# Side-chain swaps in a nanobody against an EthD domain protein

The target is an EthD domain-containing protein from a Myxococcales bacterium.

Target sequence: MTRLAEIDRLVLWVGSASEANSAGEGSTIASFPRDSALGGSLLTYGTSSGVPRALLESLRLPEQPTLLAVWVPPPEIEPSGLVEAFEAHFQAGLGERNAVTHFIASYAHTGRLATTNTSESLAGLMVALTDCSNPSDVDAFQDWYDEVHAPEALAPGIYATARRFLRTSPATPGSGIRAAEFLALYESKQPGAEAFAEIFSAEHRPPSPLHPSCRVRAVWAFDRL

Starting nanobody, numbered sequentially rather than by an antibody scheme: QVKLEESGGGLVQAGGSLRLSCAASGRTSSIYADGWFRQTPGKERELVAAIDWSQLYTHYADSVKGRFTISRDNAKSTVYLQMNSLKPEDTAVYYCAAVLFYEDNLYWGPGTQVTVSS

Computed backbone of the complex, before any changes:
Amino acid sequence: MTRLAEIDRLVLWVGSASEANSAGEGSTIASFPRDSALGGSLLTYGTSSGVPRALLESLRLPEQPTLLAVWVPPPEIEPSGLVEAFEAHFQAGLGERNAVTHFIASYAHTGRLATTNTSESLAGLMVALTDCSNPSDVDAFQDWYDEVHAPEALAPGIYATARRFLRTSPATPGSGIRAAEFLALYESKQPGAEAFAEIFSAEHRPPSPLHPSCRVRAVWAFDRL
Amino acid sequence: QVKLEESGGGLVQAGGSLRLSCAASGRTSSIYADGWFRQTPGKERELVAAIDWSQLYTHYADSVKGRFTISRDNAKSTVYLQMNSLKPEDTAVYYCAAVLFYEDNLYWGPGTQVTVSS
Repeated sequence: MTRLAEIDRLVLWVGSASEANSAGEGSTIASFPRDSALGGSLLTYGTSSGVPRALLESLRLPEQPTLLAVWVPPPEIEPSGLVEAFEAHFQAGLGERNAVTHFIASYAHTGRLATTNTSESLAGLMVALTDCSNPSDVDAFQDWYDEVHAPEALAPGIYATARRFLRTSPATPGSGIRAAEFLALYESKQPGAEAFAEIFSAEHRPPSPLHPSCRVRAVWAFDRL
Repeated sequence: QVKLEESGGGLVQAGGSLRLSCAASGRTSSIYADGWFRQTPGKERELVAAIDWSQLYTHYADSVKGRFTISRDNAKSTVYLQMNSLKPEDTAVYYCAAVLFYEDNLYWGPGTQVTVSS
């Protein structure tokens, strides 16, 4: 049984279901290929947000991605070509009219943070994408993340696990929803939006300021499908 | 349910400043985003500024960019609108609004009058 808190590498796919097929999140997920000659494990997630797109548009705030997949490749597959392998075997079966791909990136475990995953029923996922804006600060940024930020996020008990990753695939140029240098995955027993609302409440939010070089690119809530 | 209440409105001379506050009570941990709207008689409410729960994303109407700043104090469940360099055309009733997770409607405050004299 694959557990995110114990994996060493992954491919992250982030996308959205077509708006023309408003019931399409379930349909798109059902069309996602689950078998591949390449093997490994595929974990799929849908957005936890209950906020209608019309309300977000009325505030001129950006839409969030609605779908996320994590492929945990088998150990036999070489690190080079992981994104290409995912594209050839998983994304190609998805069909362009059912979903829009925002990005695909490969990641490897980084840092010294460790949590014990003892539950198979982890319904929620928080995804945090960050960059370190000053390359000379990377060691301090990593120490801060592992020793201050993630422990503070875990302390209230809302998230059961956390695991951090560094991007191993090339950066994709442009604007919009895109991969960041660092990825953090937090799993909760509660559904994603519920956990998300709790962690940002006055009672439970991490109290320390972000590291000066931390640039938060995204924080998203998802539900395991 | 959340309840929203604006404060800080009033009469100010052109070129002056005001700071509006919107205090939220109830299920405030479920708020996804906040906005400030304004309305003059006979017109529809127009969006002035918005901010999401994470404070990463903000939006401003073109007519207020550079003069108004929206901010959020998550510890106090309060959203602010700092209004600088006020003009007579900023005169309106200002409404705070919130969008919650798992709900399909905006919550509104009762509004606060801002009057900018020449």

All structures and binding changes here are computed, and none has been confirmed by measurement.

## Mutant 1

Q: With p.Arg27Asp and p.Leu56Ala, is the binder predicted to become less sticky toward the target?

A: No, about equally sticky, so the starting design remains the reference. Binder position 27 makes no lasting contact as either Arg or Asp. Shortening Leu56 in CDR2 gives up target Val216, while binder Tyr102 gains target Ala197. The lost contact seems either minor or compensated.

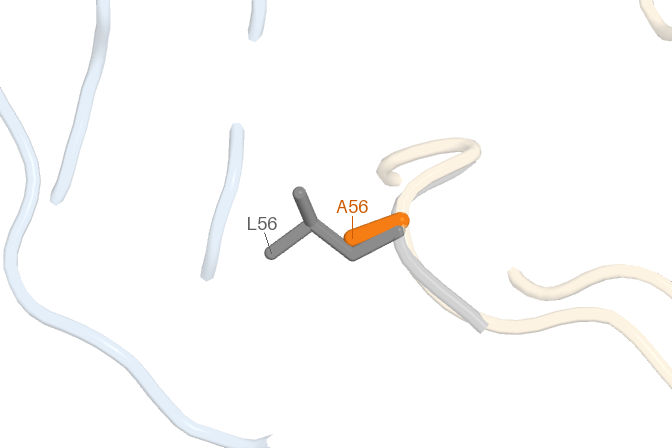
p.Leu56Ala, with the old binder laid onto the new pose (old side chain gray, new orange; target residues, blue in other close-ups, are too distant to draw). Here and below, any dashes link polar atoms that lie close in one sampled model; the text goes by what most predictions agree on, which may be fewer bonds.

## Mutant 2

Q: If p.Ser29Tyr goes into the binder, is the modelled complex more or less stable?

A: About equally stable, and the reference stands. Ser29 in CDR1 only grazes target Ala197 and Ser201, whereas tyrosine rests against both. The added contact brings no evident benefit.

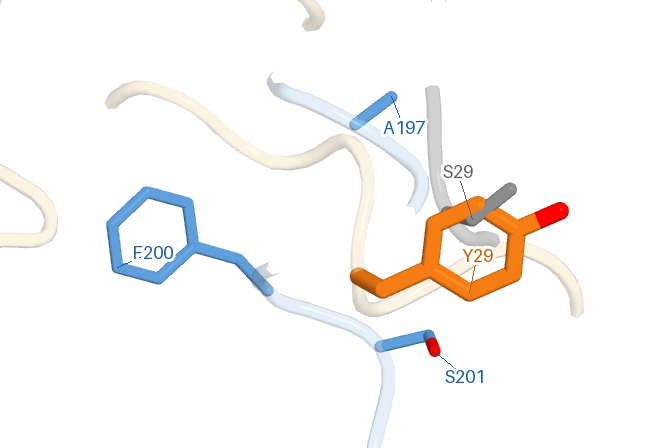
p.Ser29Tyr beside target Ala197, Phe200 and Ser201.

## Mutant 3

Q: Assume p.Trp53Leu and p.His59Leu are introduced. Is binding predicted to drop?

A: No, it is predicted to stay level, and neither swap is kept. In CDR2, Leu53 retains target Phe200 and trades Phe196 and Val219 for Ala197. Binder position 59 still lies against target Arg60, while binder Ala50 loses target Leu61. The large indole at 53 appears dispensable.

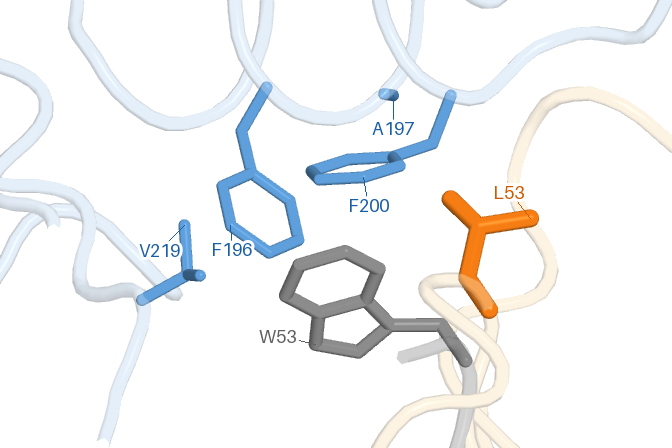
p.Trp53Leu with target Phe196, Ala197, Phe200 and Val219.

## Mutant 4

Q: Do p.Gln55Glu and p.Val99Ala make the binder less sticky in the prediction?

A: No, stickier, and this mutant becomes the reference. In CDR3, Ala99 keeps target Leu55 but lets go of Val51 and Leu59. Meanwhile binder Tyr32, Tyr102 and Leu106 gain target Phe196, Glu194 and Leu55, respectively. In CDR2, Gln55 brushes target Arg205, and Glu55 has no steady partner in this model. A smaller residue at 99 may let its neighbours settle closer, although neither swap is tested alone.

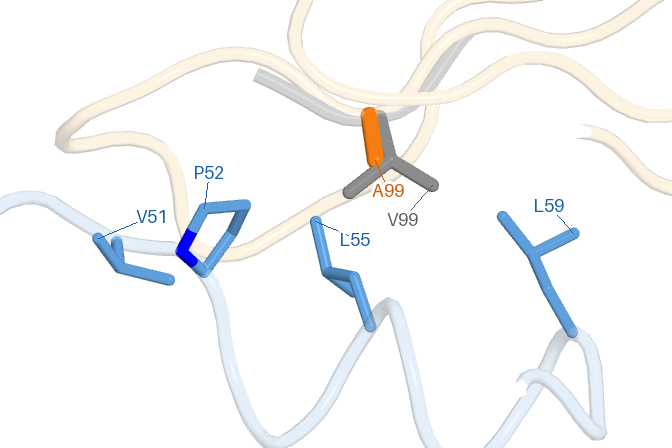
p.Val99Ala with target Val51, Pro52, Leu55 and Leu59.

## Mutant 5

Q: With p.Ala99Phe, is the complex expected to be more or less stable?

A: Less stable, so Ala99 stays. The ring reaches beyond target Leu55 to Pro52, Leu56 and Leu59, but binder Tyr32 loses target Phe196. Although phenylalanine matches this nonpolar patch chemically, its bulk probably disturbs the surrounding fit.

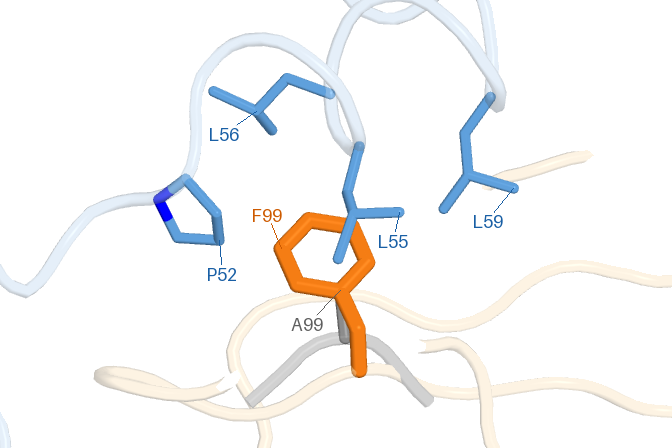
p.Ala99Phe among target Pro52, Leu55, Leu56 and Leu59.

## Mutant 6

Q: Suppose p.Trp53Met and p.Phe101Leu are made. Does predicted binding drop?

A: No, it rises greatly, giving a new reference. Met53 keeps target Phe200 while releasing Phe196 and Val219. In CDR3, Phe101 touches target Gly50, Val51, Ala193, Phe196 and Ala197, whereas Leu101 sits against Ala193 and Glu194.

Binder Ser54 now meets target Phe196 and Phe200, and binder Tyr32 gains target Ala193. Binder Ser29 and Tyr102 lose target Ser201 and Ala193, respectively. Slimmer, flexible hydrophobic side chains may fit this target helix better than rigid rings, but the credit belongs to the pair.

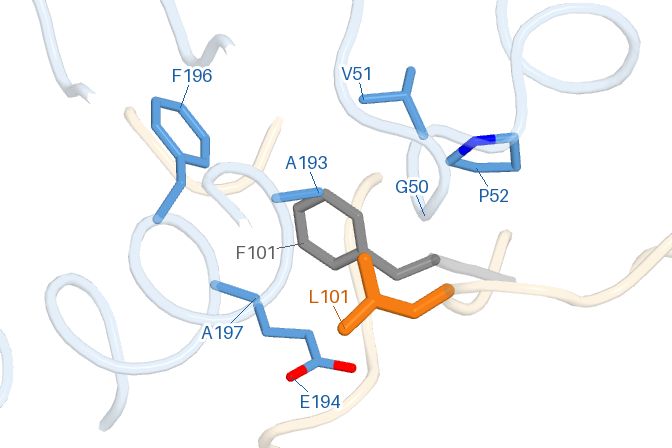
p.Phe101Leu with target Gly50, Val51, Ala193, Glu194, Phe196 and Ala197.

## Mutant 7

Q: Is a binder carrying p.Tyr102Trp and p.Asn105Lys predicted to be less sticky?

A: Yes, far less, and both CDR3 swaps are discarded. Trp102 preserves the backbone hydrogen bond with target Gly50 but loses tyrosine's packing and hydrogen bond with target Glu194. Binder Leu101 also loses that glutamate, and binder Tyr32 loses target Ala193. Position 105 only skims target Leu55 either way. The missing hydroxyl is a plausible cause, though the added charge may contribute.

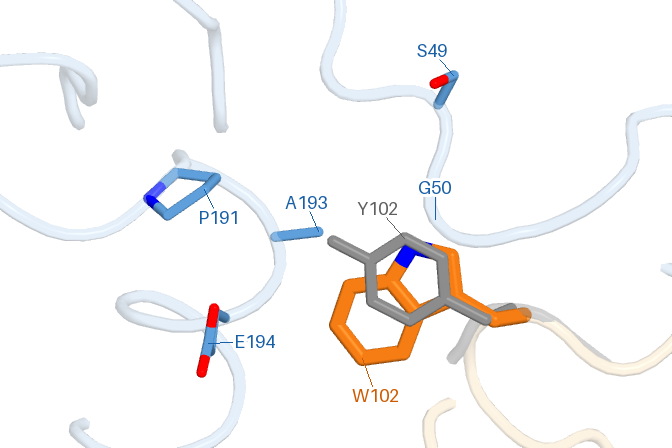
p.Tyr102Trp near target Ser49, Gly50, Pro191, Ala193 and Glu194.

## Mutant 8

Q: If p.Ile31Leu and p.Leu101Asn go in, is the computed complex more or less stable?

A: Much less stable, so the reference holds. Binder position 31 loses its faint touch on target Ala197. Asn101 leaves target Ala193 and Glu194 and merely brushes the Ser49 to Val51 loop. Binder Tyr32 also loses target Pro52, Ala193 and Phe196. A polar amide probably cannot replace leucine's nonpolar packing, although the swap at 31 may share the blame.

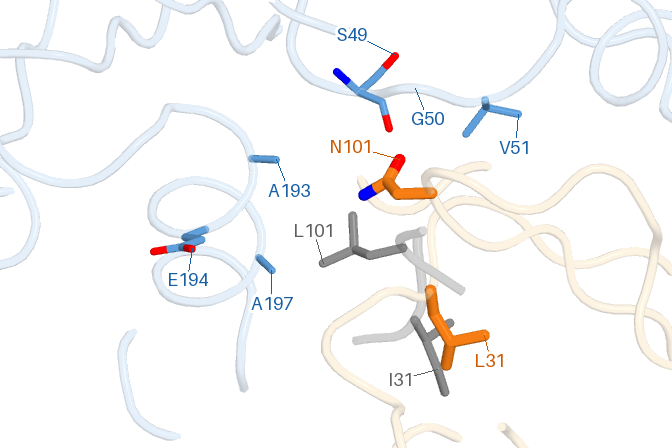
p.Leu101Asn and p.Ile31Leu with target Ser49, Gly50, Val51, Ala193, Glu194 and Ala197.

## Mutant 9

Q: Assume p.Asp52Met and p.Tyr102Trp are introduced. Is binding predicted to fall?

A: Yes, it is predicted to fall, and neither is carried forward. In CDR2, Met52 rests on target Leu61, which Asp52 only grazes, and binder Asn74 gains target Arg205. Trp102 holds target Gly50 and adds Ser49, but again loses Glu194. A second setback with a different companion swap strengthens the inference that tyrosine's bond to this glutamate matters.

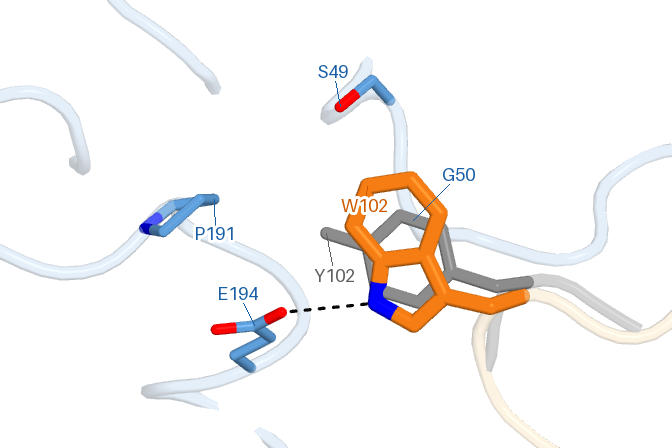
p.Tyr102Trp beside target Ser49, Gly50, Pro191 and Glu194.

## Mutant 10

Q: With p.Ser54Tyr and p.Leu56Phe, does the modelled binder become less sticky?

A: Yes, much less, leaving the reference unchanged. Tyr54 touches target Phe196 and Phe200, as serine does, while Phe56 keeps target Val216 but loses Ala218. Binder Tyr32 and Tyr57 gain hydrogen bonds to target Gln64 and the Arg217 backbone, respectively, yet Tyr32 parts from target Pro52, Ala193 and Phe196. The extra bulk in CDR2 may shift the binder at the expense of CDR1 packing.

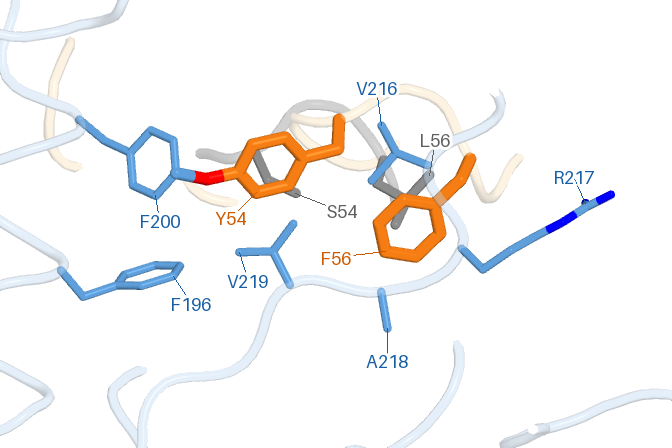
p.Leu56Phe and p.Ser54Tyr with target Phe196, Phe200 and Val216 to Val219.

## Mutant 11

Q: Does p.Tyr32Phe make the predicted complex more or less stable?

A: More stable, and this mutant becomes the reference. The ring keeps the same target partners: Val51, Pro52, Leu56, Ala193 and Phe196. Binder framework residue Asn74 also gains target Arg205. Tyr32 hydrogen-bonds to target Gln64 in the starting design but not in the outgoing reference, so the swap plausibly removes an unpaired hydroxyl from a nonpolar pocket.

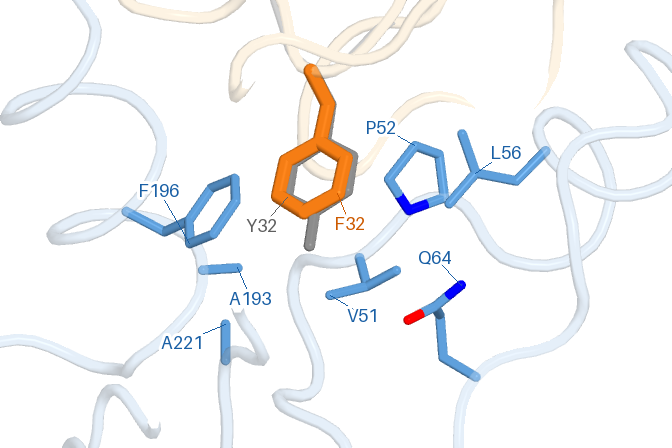
p.Tyr32Phe among target Val51, Pro52, Leu56, Gln64, Ala193 and Phe196.

## Mutant 12

Q: Suppose p.Phe32Ile and p.Leu106Thr are introduced. Is binding expected to drop?

A: Yes, sharply, and both are rejected. In the reference, binder Phe32 occupies its nonpolar pocket and binder Leu106 lies against target Leu55. The mutant cannot be placed reliably on the target, so its contacts are unknown. Reduced hydrophobic surface at both positions is only a possible explanation.

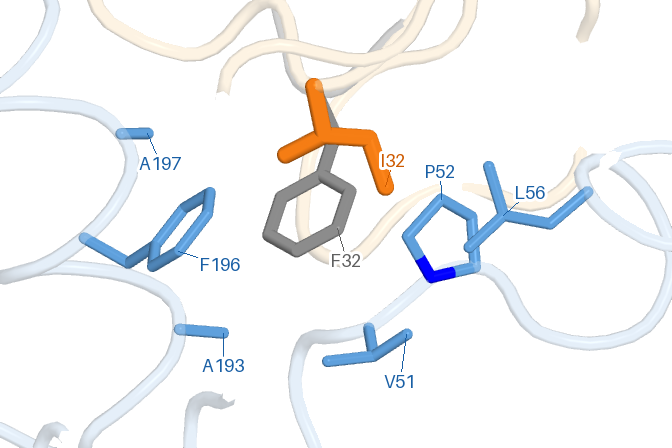
p.Phe32Ile laid onto the earlier design's pose, with target Val51, Pro52, Leu56, Ala193 and Phe196.

## Mutant 13

Q: Are p.Gly35Lys and p.Ser54Ala predicted to leave the binder less sticky?

A: Yes, far less, so the reference is retained. Before the swaps, binder Gly35 just reaches target Leu59, and binder Ser54 meets target Phe196 and Phe200. No trustworthy pose emerges afterward, so contacts cannot explain the result. A long, charged lysine may fit poorly in glycine's place, but losing the serine hydroxyl could also matter.

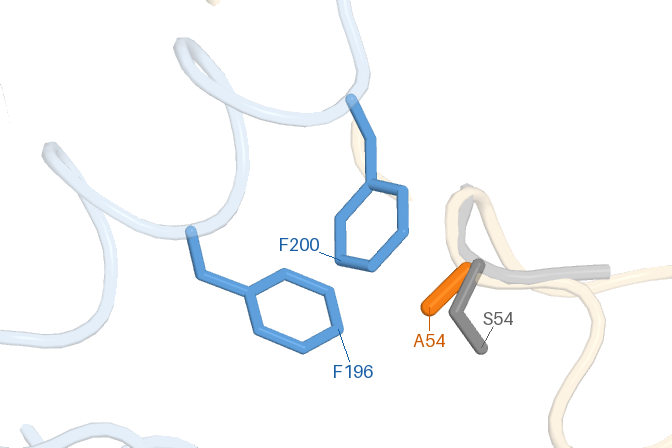
p.Ser54Ala laid onto the earlier design's pose, beside target Phe196 and Phe200.

## Mutant 14

Q: If p.Leu56Val and p.Tyr57Phe enter the binder, is the modelled complex more or less stable?

A: Less stable, and neither is kept. Val56 retains target Val216 but not Ala218. Phe57 keeps target Pro62 and trades Gln64 for Arg217 and Ala218, forfeiting tyrosine's hydrogen bonds to target Trp220 and the Val219 backbone. Binder Phe32 and Ser54 lose target Ala193 and Phe196, respectively, and binder Asn74 moves from target Arg205 to Ala202. Since mutant 1 tolerates alanine at 56, the missing hydroxyl is the likelier cause, though it is not isolated.

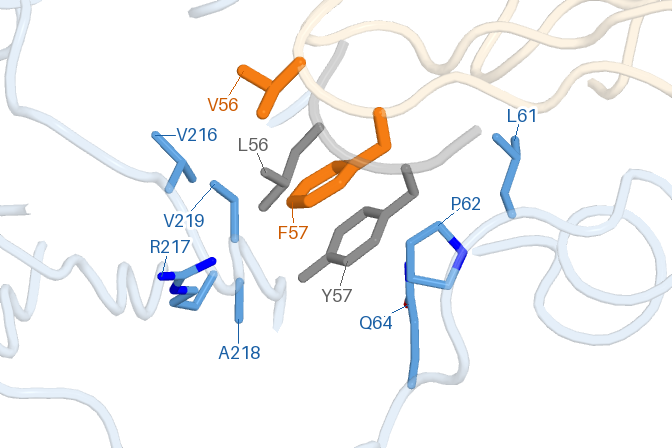
p.Tyr57Phe and p.Leu56Val with target Leu61, Pro62, Gln64 and Val216 to Val219.

## What the target wants from a binder

The best design is mutant 11, predicted to bind far better than the start. It carries p.Tyr32Phe, p.Trp53Met, p.Gln55Glu, p.Val99Ala and p.Phe101Leu.

Final sequence: QVKLEESGGGLVQAGGSLRLSCAASGRTSSIFADGWFRQTPGKERELVAAIDMSELYTHYADSVKGRFTISRDNAKSTVYLQMNSLKPEDTAVYYCAAALLYEDNLYWGPGTQVTVSS

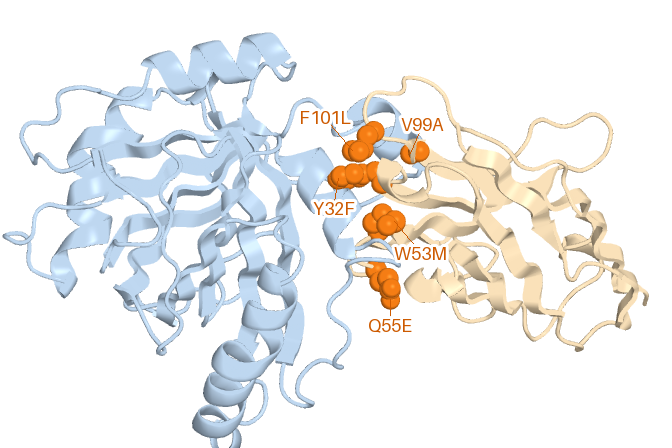
The final complex, with the target pale blue, the binder pale orange and side chains that differ from the start as orange spheres.

The predictions favor a hydrophobic centre without excess bulk. Binder Phe32 supplies a nonpolar ring between target Val51, Leu56 and Phe196. Around it, the favored combination is a small Ala99 at target Leu55, an aliphatic Leu101 at target Ala193, and a flexible Met53 with a compact Ser54 at target Phe200. Binder Phe37, Leu47 and Ala50, never varied, cover target Leu59, while binder Leu106 adds to the packing at target Leu55.

They also favor hydroxyls that have partners: binder Tyr57 bonds to target Val219 and Trp220, and binder Tyr102 to target Glu194. Binder Glu55 forms a salt bridge with target Arg205 in the final model, though its own contribution is untested.

The predictions argue against a large ring at binder position 99. With less certainty, because the swaps come in pairs, they also disfavor tryptophan at 102, phenylalanine at 57, asparagine at 101, added rings at 54 and 56, smaller residues at 32 and 106, and lysine at 35.